# Design review: a minibinder for an XRE family regulator

The surface the binder covers is a mostly helical patch, with nonpolar side chains set among charged ones, on a DNA-binding XRE family transcriptional regulator from Alicyclobacillus sacchari. All structures and binding changes here come from a computational model, and none is measured.

Target sequence, possibly a single domain: MSDVFGRKLRAFRKLKNLTQIELAEKLAVSVAIVGSLERGTRVPTPQLVGEISRILQVSEDELFGRSASDVVGNDDTQARRNVR

Starting binder, 66 residues: SRRMQVAYLDRIVRRLRNPDLRSAYREQIARGRDAAELIRLAQTQLRYQEAGLEPPAGDPDDAANQ

Computed backbone of the complex, before any changes:
């Protein structure tokens, strides 16, 4: 649980055009929890990861990086072609 | 067609100043997500950016959650 999850969470939230308050409402948590998750100062529970995955329509693997085996978590290299 | 939609989406995504957000859109494209939906979402985010709601050096969301 490095800041990869927090950075991905923030990016996917913005991709869906949600504020932190709106995401917190959808998750039924305080906005402080969403903010701390995005800053990387809080570790999400597995239940919360699943709810985030459903709401944002992204996989848990995407939230933690590209795949379960891919933890490089940098935004400079997106060309992994596991979907071709 | 999807190819034309992806090319159009990429032009929008390149104008977004947030590199993490650009990466997120590119990941969703690579995953085969609906391009028309991604275009609508990206256009909205670009409108926020052009209206001056873009976070400059820090994310305003973090400021609200101090």
């Amino acid at each position: 649980m490095s800041d990869v999850f927090g950075r991905k969470l923030r990016a996917f939230r913005k991709l869906k055009n949600l504020t932190q308050i709106e995401l917190a409402e959808k998750l039924a948590v305080s906005v402080a929890i969403v903010g701390s998750l995005e800053r990387g100062t809080r570790v999400p529970t597995p239940q919360l990861v699943g709810e985030i995955s459903r709401i944002l329509q992204v996989s848990e693997d995407e939230l933690f990086g590209r795949s379960a085996s891919d933890v490089v978590g940098n935004d400079d290299t997106q060309a992994r072609r596991n979907v071709r | 067609s999807r190819r034309m939609q992806v090319a159009y989406l990429d032009r929008i995504v390149r104008r977004l100043r947030n590199p993490d957000l650009r990466s997120a859109y590119r990941e969703q494209i690579a995953r085969g997500r609906d391009a028309a939906e991604l275009i609508r979402l990206a256009q909205t985010q670009l409108r926020y950016q052009e209206a001056g709601l873009e976070p400059p050096a820090g994310d305003p969301d973090d400021a609200a959650n101090q």

Target residues are labelled as such; all others are the binder's. Initially, helix 2 lays Leu21, Ala24, Tyr25 and Gln28 across target Ala11, Phe12, Lys14 and Leu15. Helix 3 meets target Lys16 and Asn17, and acidic helix 4 pairs with basic target residues. Each mutant is built on, and compared with, the template: the best design so far.

## p.Asn18Tyr, p.Pro19Ser, p.Leu38Ile

The predicted interaction between the target and this mutant suffers. In the template, loop residue Asn18 and helix 3's Leu38 only graze the target, and Pro19 makes no stable contact. The mutant cannot be placed reliably, so contacts do not explain the loss.

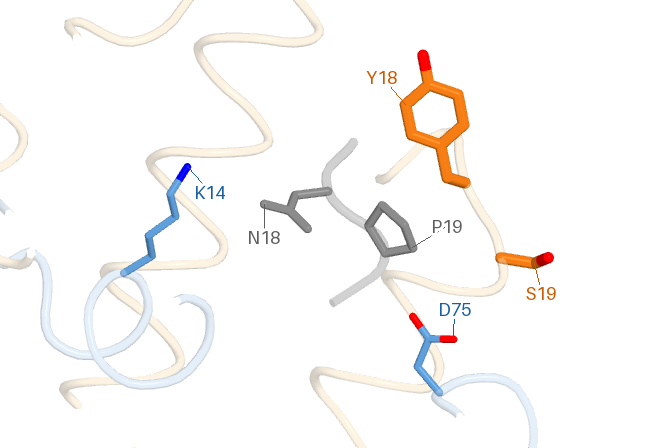
p.Asn18Tyr and p.Pro19Ser are overlaid on the template pose, with old side chains gray, new ones orange, and target Lys14 and Asp75 blue. Throughout, dashed lines are the polar contacts of just the one model drawn; the text follows the consensus of the predictions, so the two can differ.

## p.Ala24Val, p.Tyr25Phe, p.Pro60Glu

Following these changes, the binder is predicted to bind far more strongly, and it becomes the template. Val24 keeps alanine's contacts with target Ala11 and Phe12 and also reaches target Leu15. Phe25 still rests against that leucine but loses tyrosine's hydrogen bond to its backbone. In helix 4, Glu60's backbone gains a hydrogen bond to target Arg10. The pose shifts, adding salt bridges from Glu54 to target Lys14 and from Asp61 to target Arg39. Fuller nonpolar packing plausibly helps, though no change is isolated.

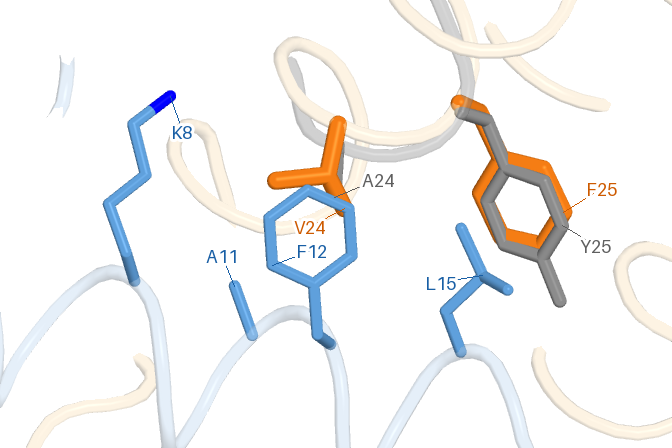
p.Ala24Val and p.Tyr25Phe appear with target Ala11, Phe12 and Leu15.

## p.Phe25Trp, p.Gln45Ser, p.Asp62Glu

Modelled binding worsens sharply, with no dependable pose. In the template, Phe25 contacts target Leu15, Gln45 in helix 3 bonds to target Lys14 and Asn17, and Asp62 engages target Arg13 and Gln20. The larger tryptophan or longer glutamate may fit poorly.

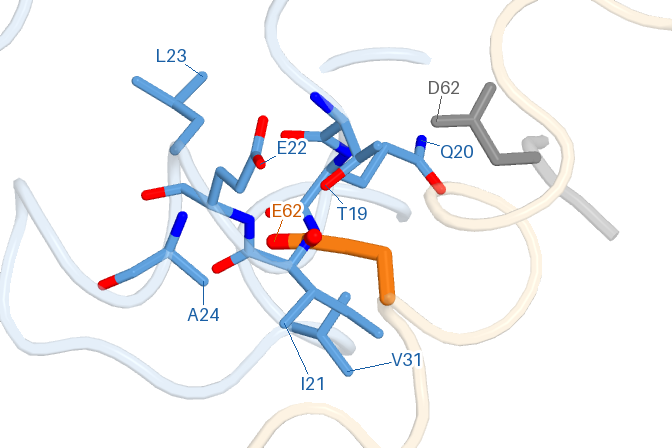
p.Asp62Glu is overlaid on the template pose near target Gln20 and Ile21.

## p.Phe25Met, p.Arg31Tyr, p.Gln45Tyr, p.Glu54Tyr

This mutant's computed binding is far weaker than the template's, and its placement is uncertain. Tyrosines cannot reproduce the salt bridges from Arg31 to target Glu62 or from Glu54 to target Lys14. Their bulk, or losing the ring against target Leu15, could also matter.

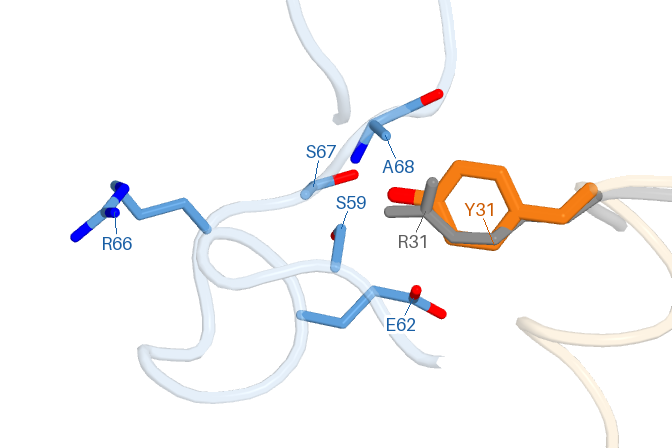
p.Arg31Tyr is overlaid on the template pose near target Ser59 and Glu62.

## p.Arg31Leu, p.Tyr48Ser, p.Asp59His

The predicted interaction is essentially unaffected, and the template stays. Leu31 trades the salt bridge to target Glu62 for nonpolar contact with target Val71 and Val72. His59 loses aspartate's bonds to target Arg10, Ser48 loses a marginal contact, and Glu60 replaces Asp62 in pairing with target Arg13. These salt bridges appear replaceable.

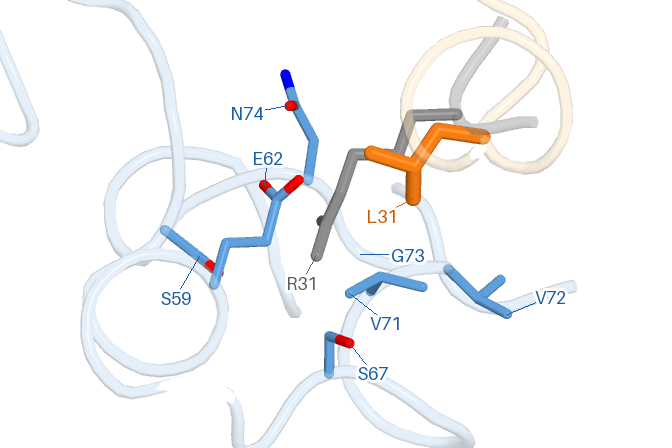
p.Arg31Leu appears with target Glu62, Val71 and Val72.

## p.Asp20Gln, p.Leu21Phe, p.Thr44Gly

After these changes, the binder is expected to bind far more weakly, and no trustworthy pose emerges. Gln20 lacks the charge that pairs with target Arg7, Phe21 may crowd target Lys14 and Leu15, and Gly44 removes helix 3's threonine from beside target Asn17.

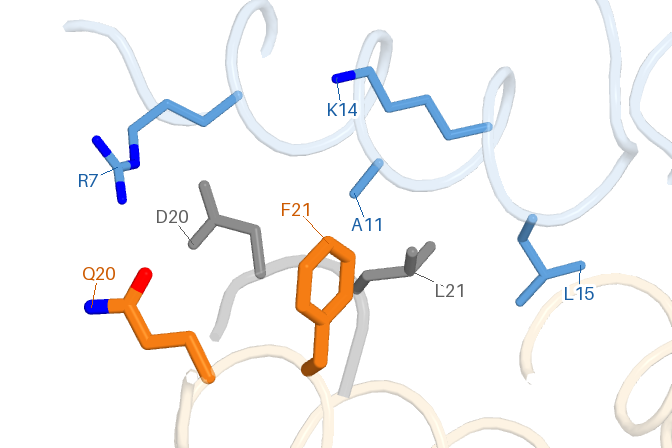
p.Leu21Phe and p.Asp20Gln are overlaid on the template pose near target Arg7, Lys14 and Leu15.

## p.Leu21Gln, p.Leu41Lys, p.Ala64Arg, p.Asn65Tyr

Predicted binding worsens greatly, leaving the pose unresolved. Two leucines near target Leu15 become polar, which probably suits that nonpolar side chain poorly. Helix 4 also gains bulk near target Gln20 and Ile21.

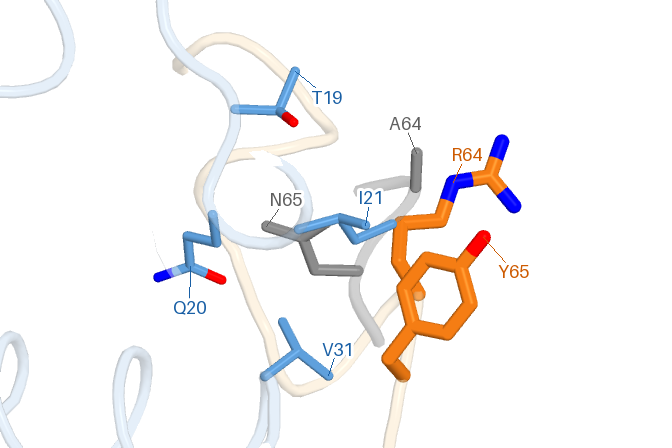
p.Asn65Tyr and p.Ala64Arg appear with target Gln20, Ile21 and Val31.

## p.Asp20Glu, p.Leu41Arg, p.Pro55Ala, p.Asp61Glu

Here, modelled binding is weaker than the template's. In a shifted pose, Arg41 gains hydrogen bonds to target Lys16 and Asn17, while Gln45 loses its bond to the latter. Glu20 lacks the salt bridge to target Arg7, Glu61 lacks those to target Arg10 and Arg39, and Ala55 makes no lasting contact. Keeping a charge does not guarantee keeping its pairing.

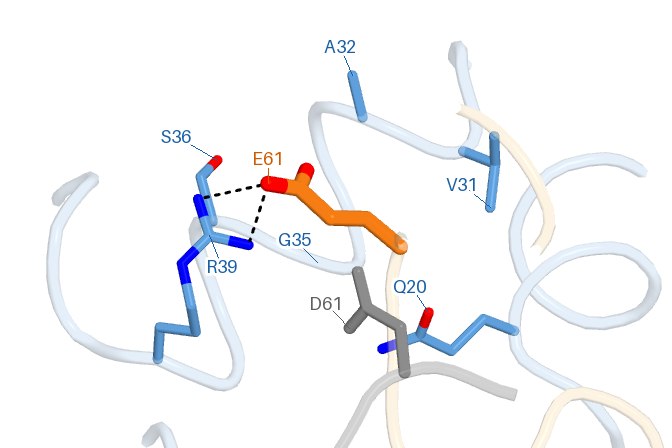
p.Asp61Glu appears near target Gln20 and Arg39, with the template overlaid on the new pose.

## p.Gln28Arg, p.Arg31His, p.Arg33His

The computed interaction suffers badly. Arg28 stays against target Phe12 and forms a salt bridge to target Glu62, which both histidines merely brush. The binder shifts, taking Leu21 off target Lys14 and Leu15, and Thr44 off target Asn17. That lost packing may outweigh the new bonds.

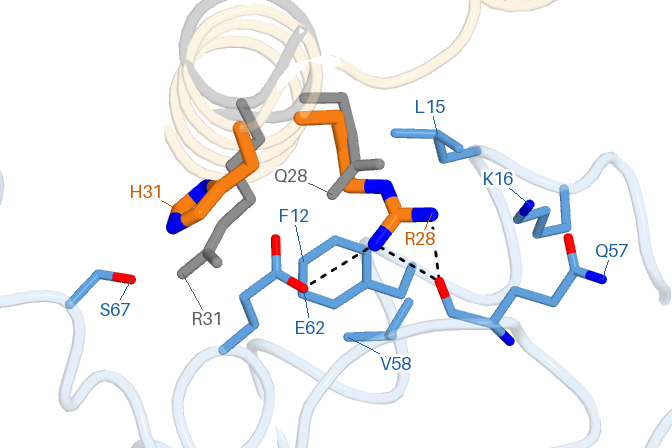
p.Gln28Arg and p.Arg31His appear with target Phe12, Gln57 and Glu62.

## p.Thr44Ala, p.Asp62Asn

Following this pair, the binder is predicted to bind far more weakly. The pose shifts, the smaller Ala44 scarcely reaches target Asn17, and neutral Asn62 loses the salt bridge to target Arg13 and the hydrogen bonds to target Gln20. Either change could be responsible.

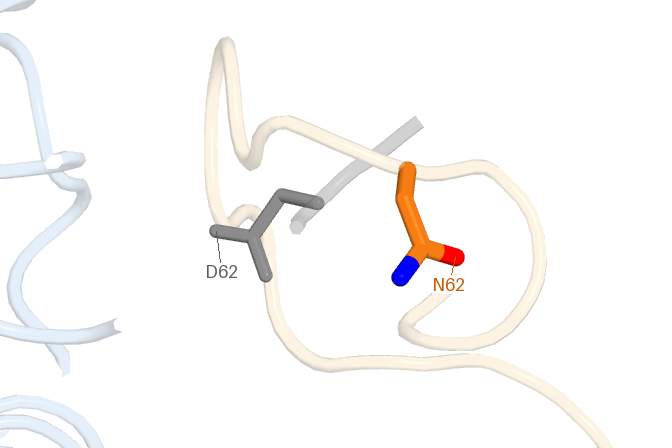
p.Asp62Asn appears with the template overlaid on the new pose and no target residue near enough to draw.

## p.Phe25Tyr, p.Glu27Asp, p.Glu54Val

Modelled binding worsens steeply, without a reliable pose. The shorter Asp27 may miss glutamate's partner, target Lys8, and Val54 in the loop cannot pair with target Lys14. Tyr25 restores a residue that the starting interface accommodates.

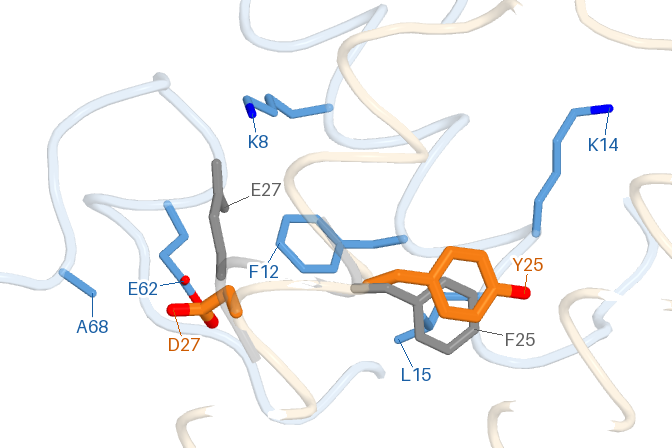
p.Glu27Asp and p.Phe25Tyr appear with target Lys8, Phe12 and Leu15.

## p.Ser23Asp, p.Arg31Met

This helix 2 mutant's predicted binding is weaker than the template's. Asp23 loses serine's faint contact with target Lys8, and Met31 touches target Glu62 without a salt bridge. The Leu31 mutant tolerates losing that bridge, so a likelier cause is the shifted pose, which breaks contacts from Thr44 and Gln45 to target Asn17.

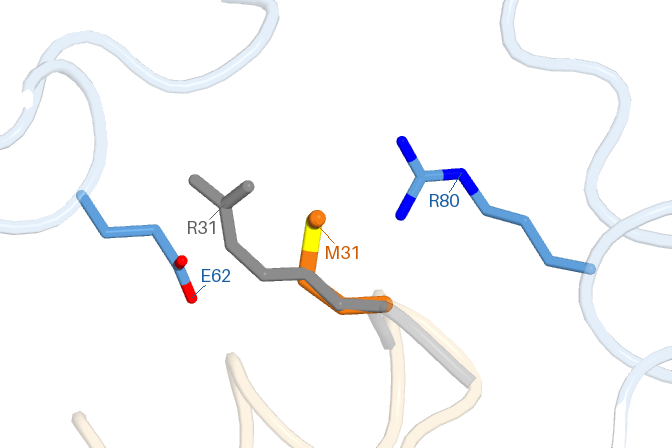
p.Arg31Met appears near target Glu62 and Arg80, with the template overlaid on the new pose.

## p.Phe25Tyr, p.Glu27Arg, p.Glu54Gln, p.Ala64Glu

The modelled interaction suffers heavily, and the binder's position is uncertain. Arg27 may repel target Lys8, while Gln54 drops the charge that pairs with target Lys14. The effects of a hydroxyl near target Leu15 and an acid near target Ile21 cannot be separated out.

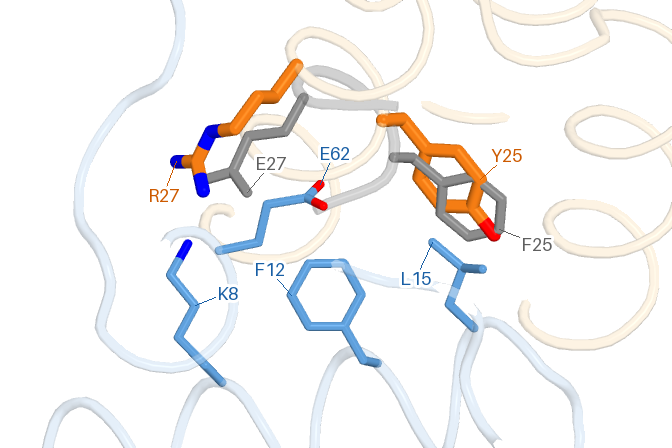
p.Glu27Arg and p.Phe25Tyr are overlaid on the template pose near target Lys8, Leu15 and Glu62.

## p.Tyr48Thr, p.Asn65Tyr

With these changes, the binder is expected to bind about as strongly as before, and the template stays. Tyr65 gives up a hydrogen bond to target Gln20 and lies against target Val31 and Ala32, perhaps an even trade. Thr48 loses only a glancing contact with target Asn17.

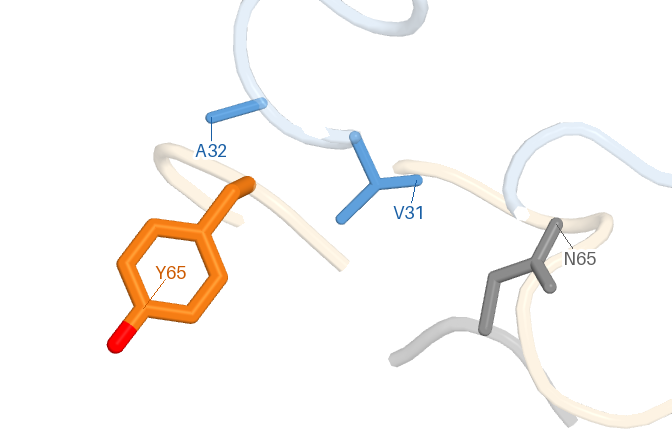
p.Asn65Tyr appears near target Val31 and Ala32, with the template overlaid on the new pose.

## p.Leu21Ile, p.Val24Lys, p.Phe25Met, p.Glu54Met

Computed binding worsens greatly, with no credible pose. Lys24 puts a charge where valine meets target Ala11, Phe12 and Leu15, which is probably costly. Two neighbouring nonpolar side chains also change shape, and Met54 cannot form the salt bridge to target Lys14.

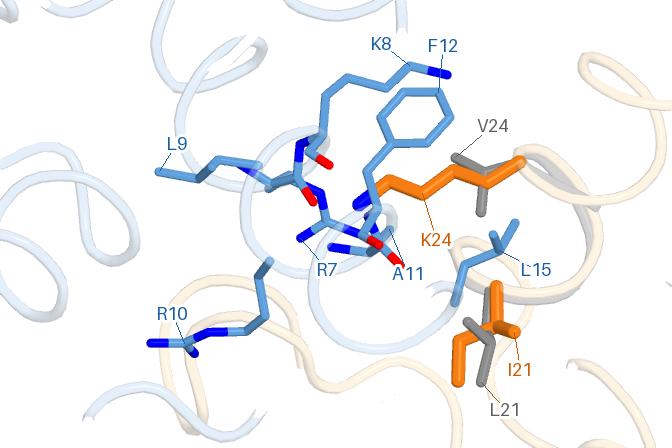
p.Val24Lys and p.Leu21Ile are overlaid on the template pose near target Ala11, Phe12 and Leu15.

## p.Leu41Tyr, p.Gln45Ser

This mutant's predicted binding is stronger than the template's, and both changes carry forward. Where Leu41 only skims the surface, Tyr41 rests against target Leu15 and Lys16. Ser45 keeps a hydrogen bond to target Asn17 but releases target Lys14, as does Glu54 in the shifted pose. The ring's broader packing may more than compensate, though neither change is tested alone.

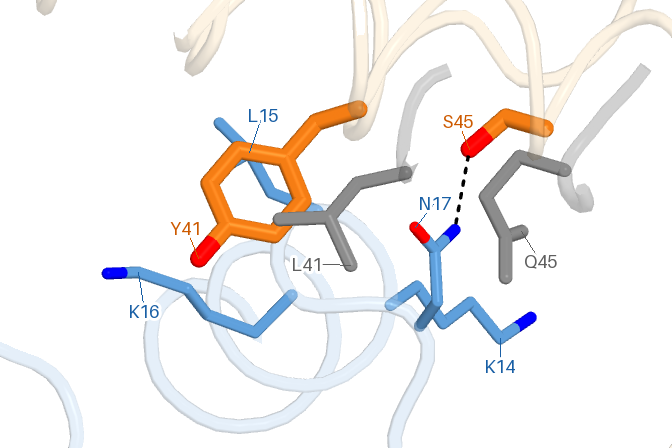
p.Leu41Tyr and p.Gln45Ser appear with target Lys14, Leu15, Lys16 and Asn17.

## p.Leu21Ile, p.Ala30Val, p.Ser45Thr, p.Asp61Met

The predicted interaction suffers severely, and the pose is undetermined. Ile21, Val30 and Thr45 all branch close to the backbone, which may strain their helices or disturb contacts with target Leu15 and Asn17. Met61 replaces an aspartate that hardly reaches target Arg10.

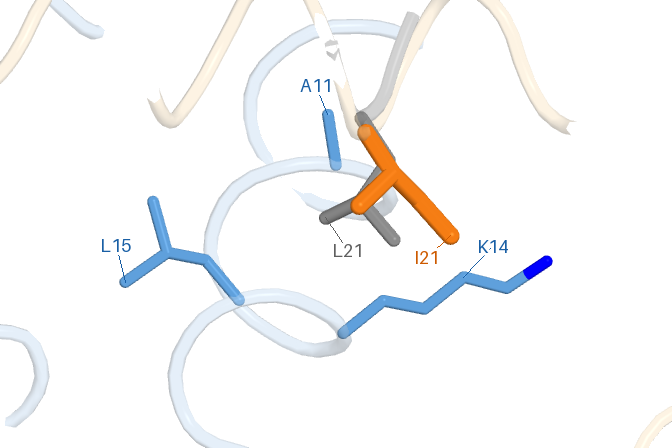
p.Leu21Ile is overlaid on the template pose near target Ala11, Lys14 and Leu15.

## p.Ala30Arg, p.Arg31Tyr, p.Ser45Ile, p.Ala57Glu

Following these changes, the binder is modelled as binding far more weakly. Arg30 finds no stable partner, Tyr31 loses arginine's bonds to target Glu62 and Ser67, and Glu57 gains a salt bridge to target Lys14. Ile45 touches target Leu15 instead of bonding to target Asn17, which Thr44 also leaves. Releasing that asparagine may be the main cost.

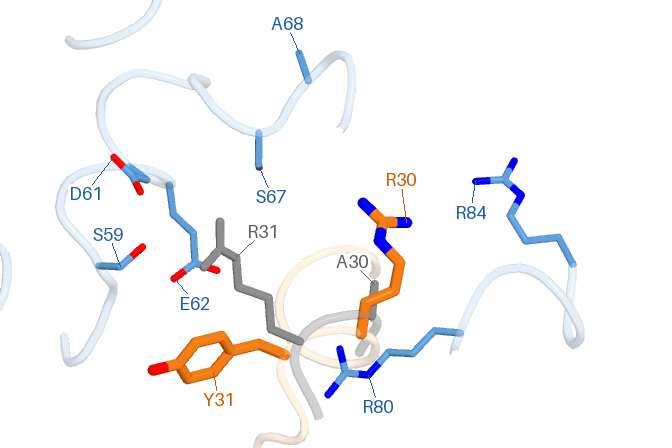
p.Arg31Tyr and p.Ala30Arg appear with target Glu62, Ser67 and Ala68.

## p.Arg31Ala, p.Tyr48Asn, p.Gly58Ala, p.Asp61Glu

Predicted binding improves, and this mutant becomes the template. Ala31 gives up arginine's bonds to target Glu62 and Ser67, while Asn48, Ala58 and Glu61 make no stable contacts, replacing residues with little or none. These contacts do not explain the gain; the shifted pose or alanine's preference for helices may contribute.

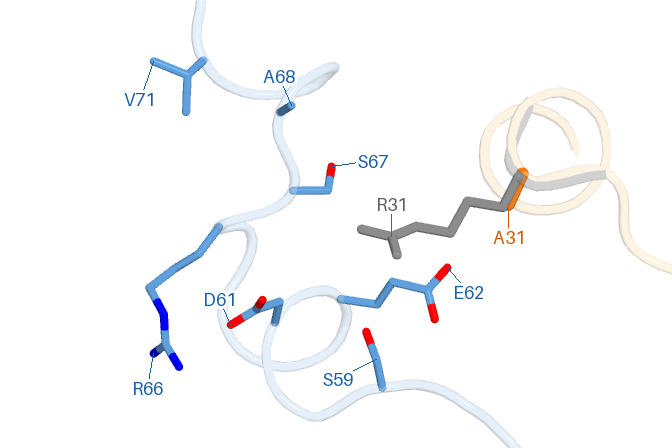
p.Arg31Ala appears with target Glu62, Ser67 and Ala68.

## The resulting design and the target's preferences

That last mutant is the best overall, with predicted binding far stronger than the starting binder's. It carries p.Ala24Val, p.Tyr25Phe, p.Arg31Ala, p.Leu41Tyr, p.Gln45Ser, p.Tyr48Asn, p.Gly58Ala, p.Pro60Glu and p.Asp61Glu, and its interface is modelled with confidence.

Final binder: SRRMQVAYLDRIVRRLRNPDLRSVFREQIAAGRDAAELIRYAQTSLRNQEAGLEPPAADEEDAANQ

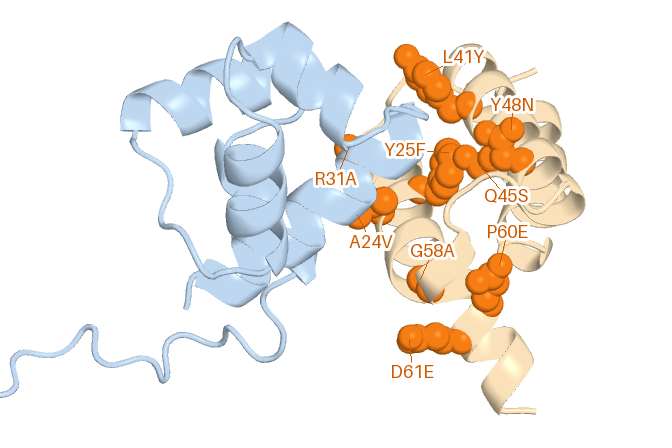
The final complex shows the target in pale blue and the binder in pale orange, with side chains that differ from the start as orange spheres.

The predictions favor a nonpolar core around target Ala11, Phe12 and Leu15: leucine at binder position 21, a compact valine at 24, and aromatic rings at 25 and 41. Around it, they favor acidic Asp20 and Glu27 facing target Arg7 and Lys8, Gln28 spanning target Phe12 and Glu62, and Arg33 bonding to target Gln57 and Glu62. Small hydroxyl side chains, Thr44 and Ser45, hold target Asn17. The Arg31 salt bridge and the contacts of helix 4 appear dispensable in the final pose.

Because every mutant combines changes, the cautions are inferences. The predictions disfavor putting charge into the nonpolar core, reshaping Leu21 or Phe25, altering the acids at 20 and 27, and pulling Thr44 away from target Asn17, even when a new salt bridge forms elsewhere.